Mutating a minibinder against a family 15 glycoside hydrolase

The target was a glycoside hydrolase of family 15 from the Parcubacteria group, possibly a single domain of the protein.

Target sequence: MPDELITKGQQTLSDLLPRESETKFCDLAQLSLLYPYDLVEGEHAETILERMEYHLARRKGVLRYKNDEYYNRNEDGFSEEAEWSFGFSWLAIVHHERGEDKQAQKWLKKAERTITDQGVPELYYANTDKPNENNPLGWAESMLAVALAKIQ

Starting binder sequence: SREDRVKLLEIMNKIYFLLDIFGEENKEYFEFIEEMGKSLNELASMYKEAIENEEKYQEVKEGLLEVVKRLKERLPQMKEILEELEEELKALQ

Predicted complex (target, then binder):
Amino acid sequence: MPDELITKGQQTLSDLLPRESETKFCDLAQLSLLYPYDLVEGEHAETILERMEYHLARRKGVLRYKNDEYYNRNEDGFSEEAEWSFGFSWLAIVHHERGEDKQAQKWLKKAERTITDQGVPELYYANTDKPNENNPLGWAESMLAVALAKIQ
Amino acid sequence: SREDRVKLLEIMNKIYFLLDIFGEENKEYFEFIEEMGKSLNELASMYKEAIENEEKYQEVKEGLLEVVKRLKERLPQMKEILEELEEELKALQ
Repeated sequence: MPDELITKGQQTLSDLLPRESETKFCDLAQLSLLYPYDLVEGEHAETILERMEYHLARRKGVLRYKNDEYYNRNEDGFSEEAEWSFGFSWLAIVHHERGEDKQAQKWLKKAERTITDQGVPELYYANTDKPNENNPLGWAESMLAVALAKIQ
Repeated sequence: SREDRVKLLEIMNKIYFLLDIFGEENKEYFEFIEEMGKSLNELASMYKEAIENEEKYQEVKEGLLEVVKRLKERLPQMKEILEELEEELKALQ
């Protein structure tokens, strides 16, 4: 592969992800810097993972970022950020790629518990077992498929 | 081989990432991006079997090649990265 081609693609991704310049803030999309694009390593990668898991991981998924208004209103009137199912598969893959097998298995088990009879949903309403109507989400299905294939 | 089948699924996943990133930056392509996403969703629905089923594997592979071909035709700014994915797909057995 031409290094220039990969570098140009990586620069395009960096320009589209302005949150990279704001590494003190947490955003689920920052995981893409670790997988699939492998743009960061060392302490930077560890910081992204630690912040992600501490601030954004929830019971049925991962928040995209704090104060996300997409599907943030539950039927009972509570307003909290939706929990994106593919976040668990994504974390499992990242830990696997880092050789962290116990963590990879932990996140994979969490990902498997997000599966409904229709498949992997886009998200769950915060603090509930209720998925939204985008079920299955093809990307979430794809992310889980990769996780299952790699972590066995 | 199983390794090739895992690579196929990873390429599909990378295409989802590219569609998401490109779509956020290029709203004027919204309808095309949605069309490609629907094509990917159809292929993804077969992913559970593609690892273990030769017919499904080949069907997903051919479908992804077509998606990449269409993306290359409409997104010249992504041509080089898409050519890389196309070559990876063609190398799979």

All structures and binding outcomes here were predicted by computer, and none was measured.

Carrying Ala44Gly/Ile81Arg, the first mutant was predicted to be a weaker binder than the starting design, which remained the template. Ala44, in the binder's second helix, had only grazed the target's Gly138, and Ile81, in the fourth, had grazed the target's Gly9. Neither replacement kept a steady contact. The binder shifted on the target, its Tyr16 gaining a hydrogen bond to the backbone of Trp139 while its Asn13 lost its packing against Met143. Glycine tends to destabilize helices, and arginine puts a charge where a hydrophobic side chain had been, so either mutation could have been responsible.

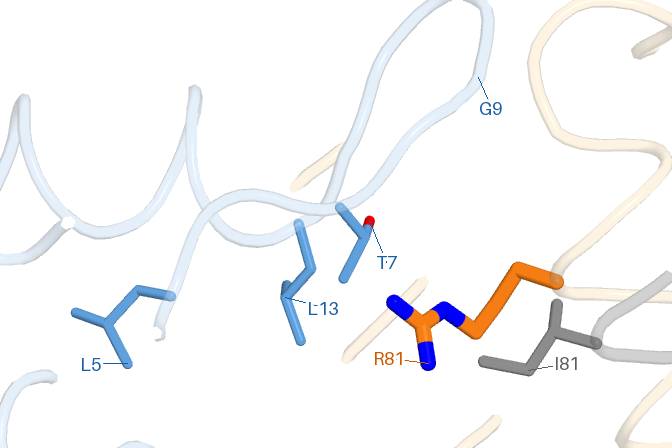
Ile81Arg near target residues Leu5, Thr7, Gly9 and Leu13, with the old side chain in gray, the new one in orange and the target's residues in blue. Here and below, any dashes link polar atoms that lie close in one sampled model; a bond that most other predictions lack is treated as absent in the text.

Following Asn13Ser/Asn41Asp, the complex showed severely impaired binding in the prediction, and the mutant was dropped. Asn13, in the binder's first helix, had hydrogen-bonded to the target's Tyr35, Trp139 and Ser142 while lying against Met143 and Val146. Serine only brushed Trp139, Ser142 and Met143. Position 41, in the second helix, stayed at the fringe of the target's Gly138 and Trp139 as either asparagine or aspartate. The contacts cast suspicion on position 13, though this pair alone could not settle the matter.

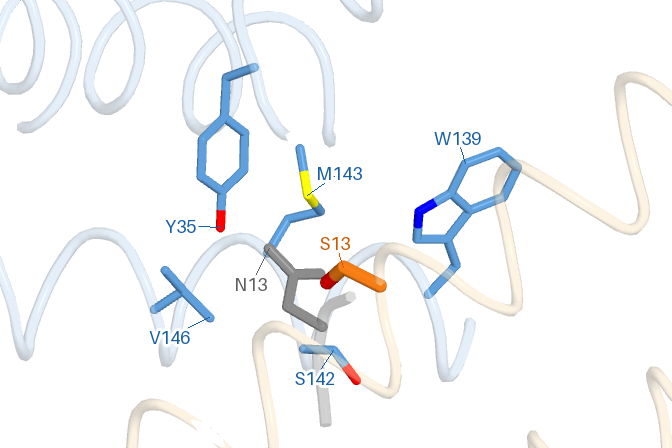
Asn13Ser with target residues Tyr35, Trp139, Ser142, Met143 and Val146.

In terms of predicted binding, Asn13Ser on its own made the binder far inferior to the template. The hydrogen bonds at position 13 disappeared again, and the binder's Tyr16 no longer rested on the target's Ser142. New contacts, from the binder's Lys14 backbone to Tyr37 and from its Glu84 to Gly9, did not compensate. Serine was therefore enough to cause a large loss. An asparagine amide can both donate and accept hydrogen bonds at some distance from the helix, and the shorter serine presumably could not reach the same partners.

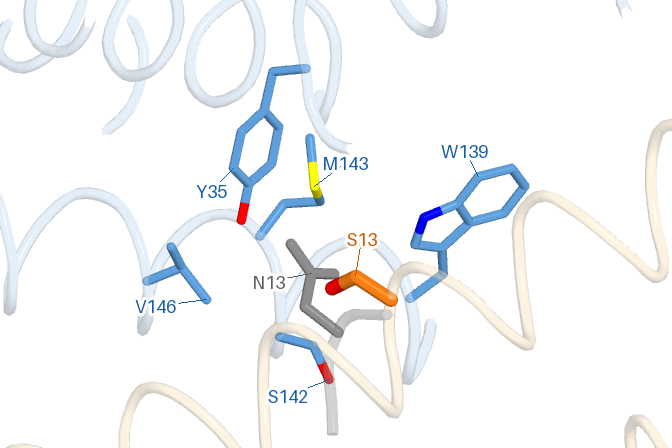
The single mutation Asn13Ser beside the target's Tyr35, Trp139, Ser142, Met143 and Val146.

With Leu9Pro/Ala44Gly, the binder was expected to be much weaker than the template. Leu9, in the first helix, had leaned on the target's Ala145, whereas proline met Val146, and Gly44 made only glancing contact with the target's Glu141. The binder's Glu10 stopped packing against Lys150, although its Tyr16 and Asn41 picked up hydrogen bonds to the target backbone. Proline lacks the amide hydrogen that a helix needs, so distortion of the main binding helix was a plausible cause, but the glycine may have contributed too. Neither mutation was kept.

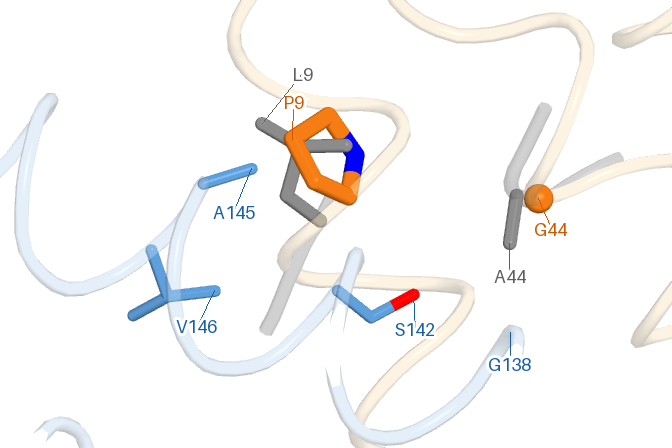
Leu9Pro/Ala44Gly with target residues Gly138, Ser142, Ala145 and Val146.

After Tyr47Arg/Glu80Lys, the modelled complex showed improved binding, and this mutant became the template. Tyr47, in the binder's second helix, had lain against the target's Glu141 and Ala145 and hydrogen-bonded to the Glu141 backbone. Arginine still lay along Glu141 and now formed a salt bridge with it, a natural match of a long, basic side chain to a carboxylate. In the fourth helix, Glu80 had touched the target's Leu5, while lysine found no lasting partner. The salt bridge was the most obvious explanation, but the two mutations were never separated.

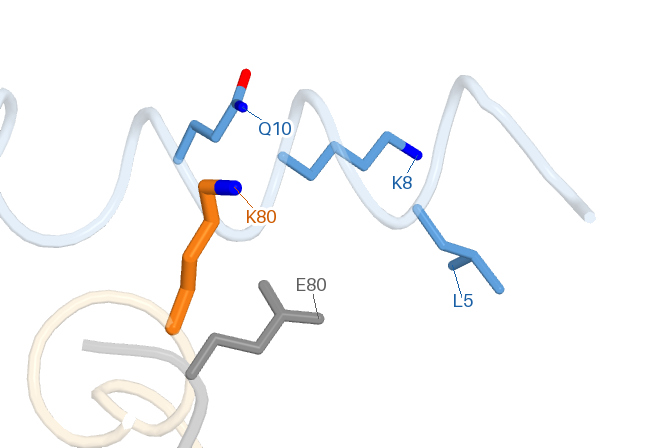
Glu80Lys near the target's Leu5, Lys8 and Gln10.

For binding the target, Phe17Trp/Glu25Asp was predicted to leave the binder far inferior to the new template. Phe17, in the first helix, had sat in a hydrophobic patch formed by the target's Pro36, Trp90, Trp139 and Met143, and Glu25, at the far end of that helix, had rested on the target's Leu16. The mutant could not be placed on the target with confidence, so there were no new contacts to interpret. The larger indole may have crowded the patch, although the shortened side chain at position 25 could not be cleared of blame.

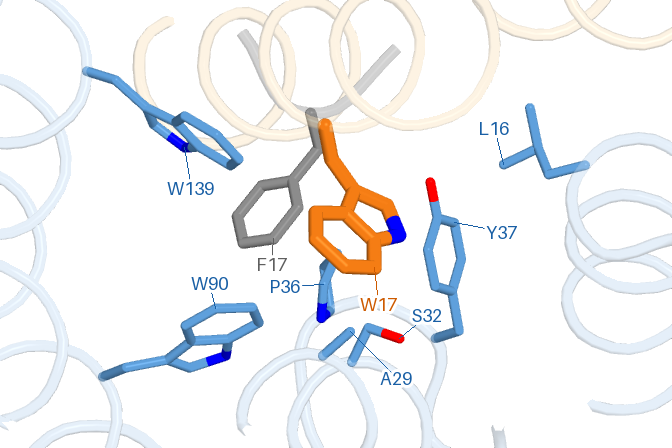
Phe17Trp among target residues including Ser32, Pro36, Tyr37, Trp90 and Trp139.

Carrying Phe17Ile alone, the binder was computed to bind more weakly than the template. Isoleucine kept the target's Pro36, Trp90 and Trp139 but lost Met143. The effects spread along the helix: the binder's Asn13 lost its hydrogen bond to Trp139 and its contact with Val146, and its Leu9 left Ala145. Added contacts from the binder's Lys14 to Tyr37 and its Ala44 to Gly138 were not enough. Hydrophobicity alone apparently did not suffice here, and the flat phenyl ring probably both filled the patch and helped seat Asn13. Phenylalanine stayed.

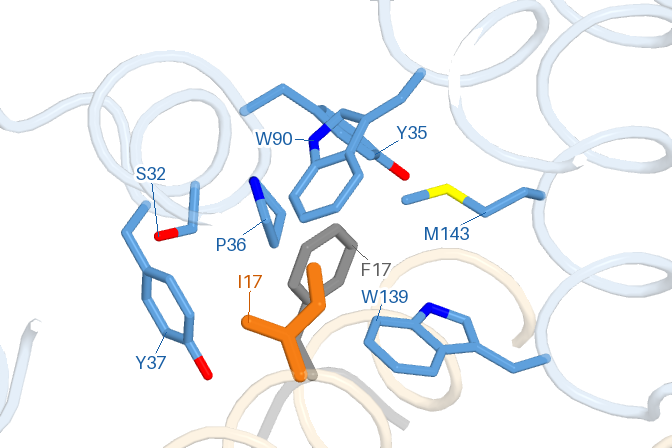
Phe17Ile with the target's Ser32, Tyr35, Pro36, Tyr37, Trp90, Trp139 and Met143.

Following Asn13His/Ile21Met, predicted binding was greatly impaired, and the template was unchanged. The mutant gave no reliable bound arrangement. It had given up both the amide that bonded to the target's Tyr35, Trp139 and Ser142 and the first-helix isoleucine that lay against the target's Tyr37. Histidine can also donate and accept hydrogen bonds, but its ring is bulkier and presents them in different directions. That suggested a poor fit at position 13, though the methionine's share was unknown.

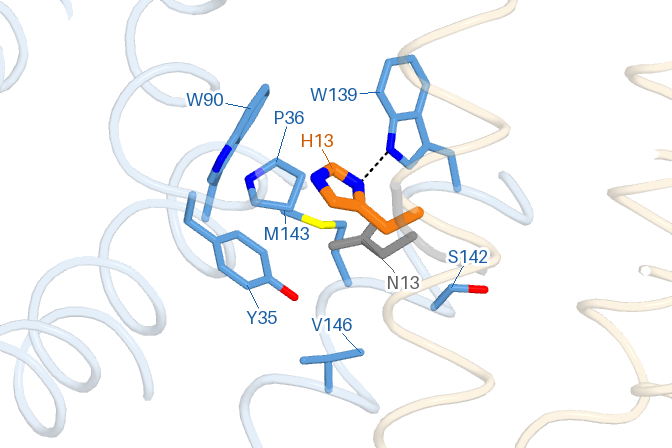
Asn13His among the target's Tyr35, Pro36, Trp90, Trp139, Ser142, Met143 and Val146.

In terms of computed binding, Asn41Asp made the binder superior to the template, and it was carried forward alongside Arg47 and Lys80. Before and after, this second-helix residue only skimmed the target's Gly138, so the contacts did not explain the gain. The mutation added a negative charge with almost no change in shape. Its earlier appearance beside Asn13Ser had evidently said little about its own worth, since the serine was so damaging by itself.

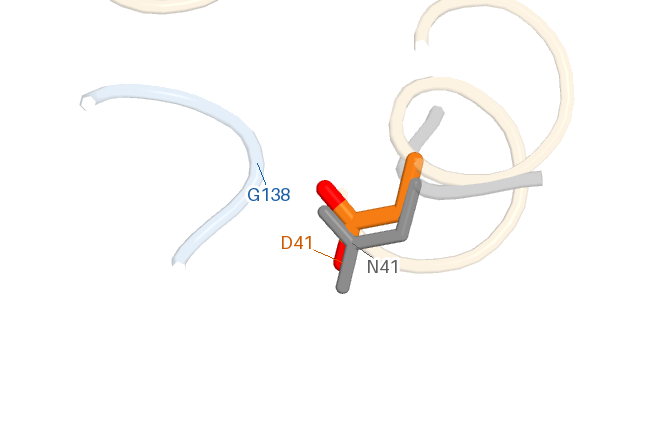
Asn41Asp beside the target's Gly138.

With Glu25Lys, the binder was predicted to be about as strong as the template, and the mutation was not adopted at this point. Lysine lay against the target's Leu16, as glutamate had, and added a salt bridge to the target's Glu22. Both side chains have an aliphatic stretch that can rest on a leucine, which may be why reversing the charge was tolerated. The new ion pair brought no evident benefit, perhaps because such pairs at the edge of an interface compete with water.

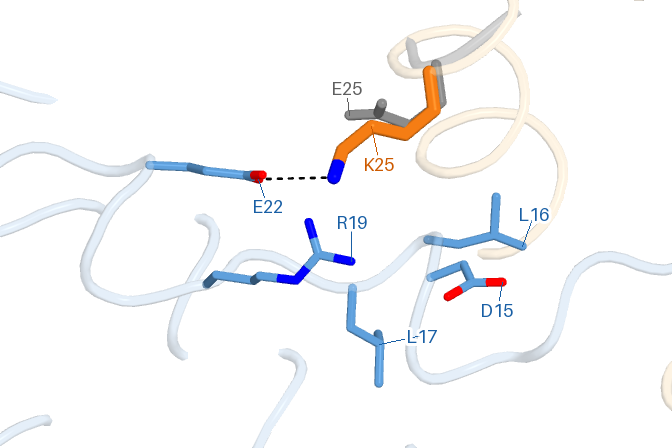
Glu25Lys with target residues Asp15, Leu16, Leu17, Arg19 and Glu22.

Following Phe17Ile/Ile21Val, the complex was expected to show impaired binding, and the mutant was set aside. In this template Phe17 touched the target's Ser32, Tyr35, Pro36, Trp90, Trp139 and Met143. Isoleucine lost Tyr35 and Met143 and picked up Tyr37, while valine at position 21 kept the target's Leu16 and exchanged Tyr37 for Leu17. Once again the binder's Asn13 lost its hold on Trp139 and Val146, and its Lys14 engaged Tyr37. The resemblance to Phe17Ile alone suggested the same cause, leaving the valine's effect unclear.

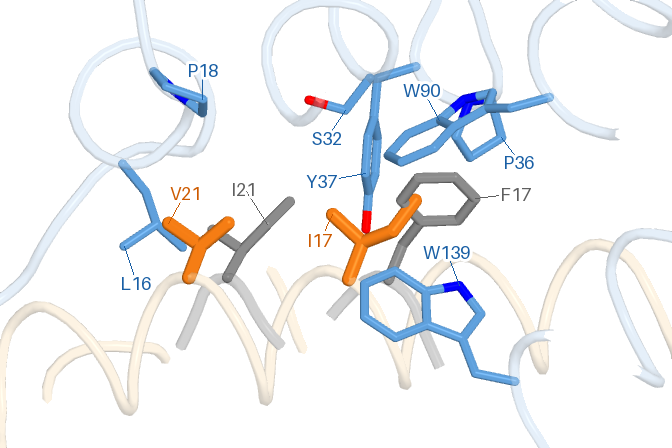
Phe17Ile/Ile21Val with target residues including Leu16, Ser32, Pro36, Tyr37, Trp90 and Trp139.

As a partner for the target, the Arg2Glu/Asn13Ser mutant was predicted to be far inferior to the template. No trustworthy complex emerged. Arg2, at the start of the binder's first helix, had made only slight contact with the target's Ala149 in this template, whereas Asn13 had held its full hydrogen-bond network. Since serine had already caused a large loss alone, it could account for this one, and little could be concluded about the charge reversal at position 2.

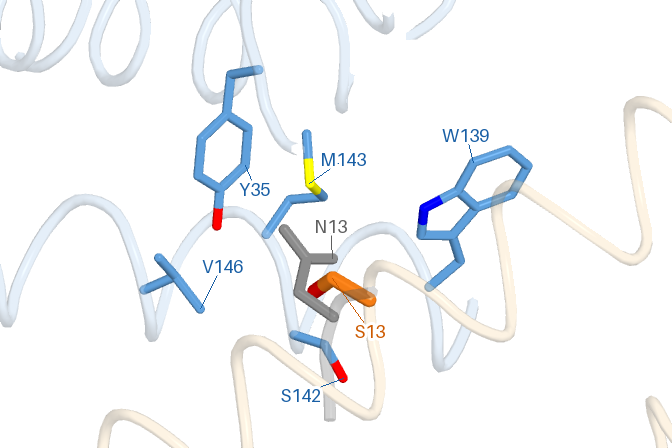
Asn13Ser with the surrounding target residues Tyr35, Trp139, Ser142, Met143 and Val146.

Carrying Phe17Gly/Asn26Gln, the binder was modelled as much weaker than the template. Glycine left the hydrophobic patch essentially empty, only grazing the target's Tyr37 and Trp139. In the loop after the binder's first helix, Asn26 had hydrogen-bonded to the target's Gln11, and glutamine kept no steady contact. The binder moved, with the backbones of its Lys14 and Leu18 bonding to Tyr37, and its Asn13 again lost Trp139 and Val146. Removal of the ring was the likelier cause, given the isoleucine results, although the loop mutation may have added to it.

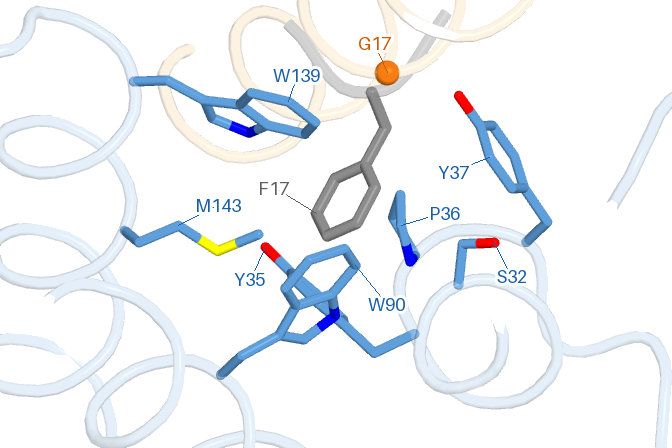
Phe17Gly with the target's Ser32, Tyr35, Pro36, Tyr37, Trp90, Trp139 and Met143.

After Glu10Leu/Asn13Trp, the prediction showed severely impaired binding, with no dependable placement of the binder. Glu10, in the first helix, had lain against the target's Val146 and Lys150 and formed a salt bridge with the lysine, despite sitting near the like-charged Glu97. Leucine would remove that possible repulsion, but the salt bridge with it. Tryptophan was probably too large for the space Asn13 occupied and could not reproduce its hydrogen bonds. Either mutation could have hurt, and neither was retained.

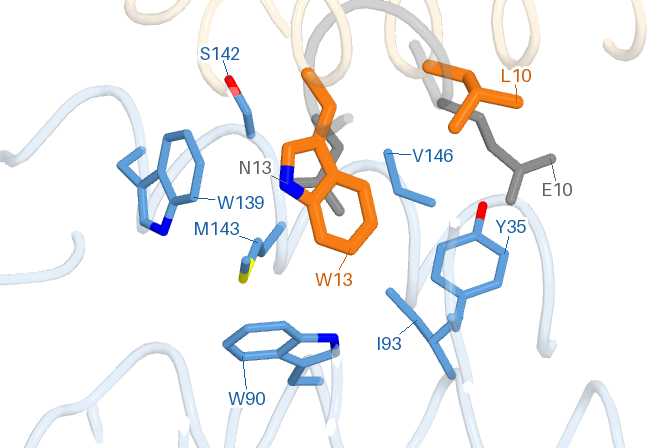
Glu10Leu/Asn13Trp among target residues including Tyr35, Trp90, Trp139, Ser142, Met143 and Val146.

In terms of predicted binding, Glu25Lys/Ala44Thr made the binder superior to the template, and both mutations were kept. Lys25 rested on the target's Leu16 and this time hydrogen-bonded to the backbone of Asp15. Where Ala44 had scarcely reached the target's Gly138, threonine packed against Glu141 and Ser142, apparently filling a small gap beside the binder's second helix. Because Glu25Lys alone had made no clear difference on the same template, the threonine was the likely source of the gain, though it may have needed the lysine in its new position.

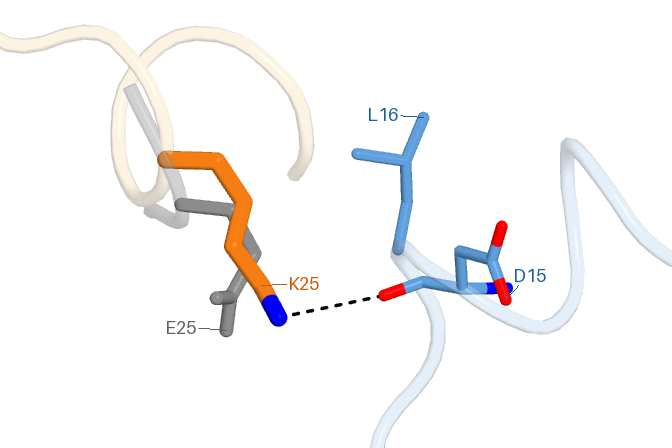
Glu25Lys beside the target's Asp15 and Leu16.

That mutant was the best design overall. It differed from the start by Glu25Lys/Asn41Asp/Ala44Thr/Tyr47Arg/Glu80Lys and was predicted to bind far better, with a confidently modelled interface.

Final binder sequence: SREDRVKLLEIMNKIYFLLDIFGEKNKEYFEFIEEMGKSLDELTSMRKEAIENEEKYQEVKEGLLEVVKRLKERLPQMKKILEELEEELKALQ

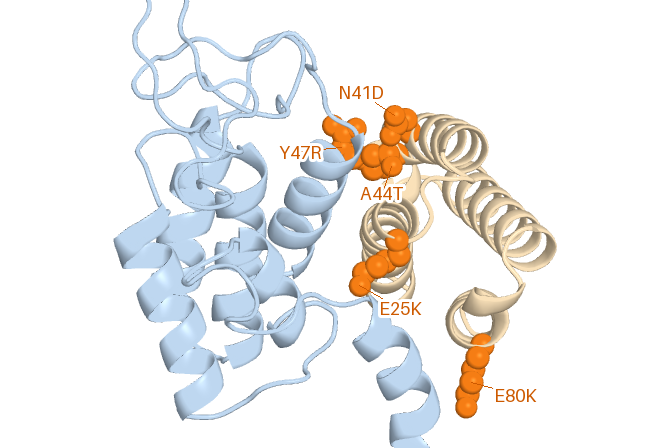
The whole final complex, with the target in pale blue, the binder in pale orange and the side chains that differ from the start as orange spheres.

Taken together, the predictions favored a binder whose first helix carried the interface through Asn13 and Phe17. Position 13 called for an amide able to reach the target's Tyr35, Trp139 and Ser142, and every mutant with serine, histidine or tryptophan there fared much worse. Position 17 called for a phenyl ring against the target's Pro36, Trp90, Trp139 and Met143. Isoleucine fell short, and the pairs containing glycine or tryptophan fell much further. Around this core, the best design retained the binder's Leu9 on Ala145, Glu10 paired with Lys150, Tyr16 on Gly138, Trp139 and Ser142, and Ile21 and Ile81 on the target's Leu16 and Leu13 respectively, though none was tested alone.

The predicted gains all came from mutants that left that core intact and altered the second helix. They favored aspartate at position 41, for reasons the contacts did not reveal, and, with the caution due to paired mutations, threonine at 44 against the target's Glu141 and Ser142 and arginine at 47 opposite Glu141. Position 25 accepted a long side chain of either charge over the target's Leu16. The predictions argued most clearly against resizing residues 13 and 17, and more tentatively against putting proline or glycine into the helices that faced the target.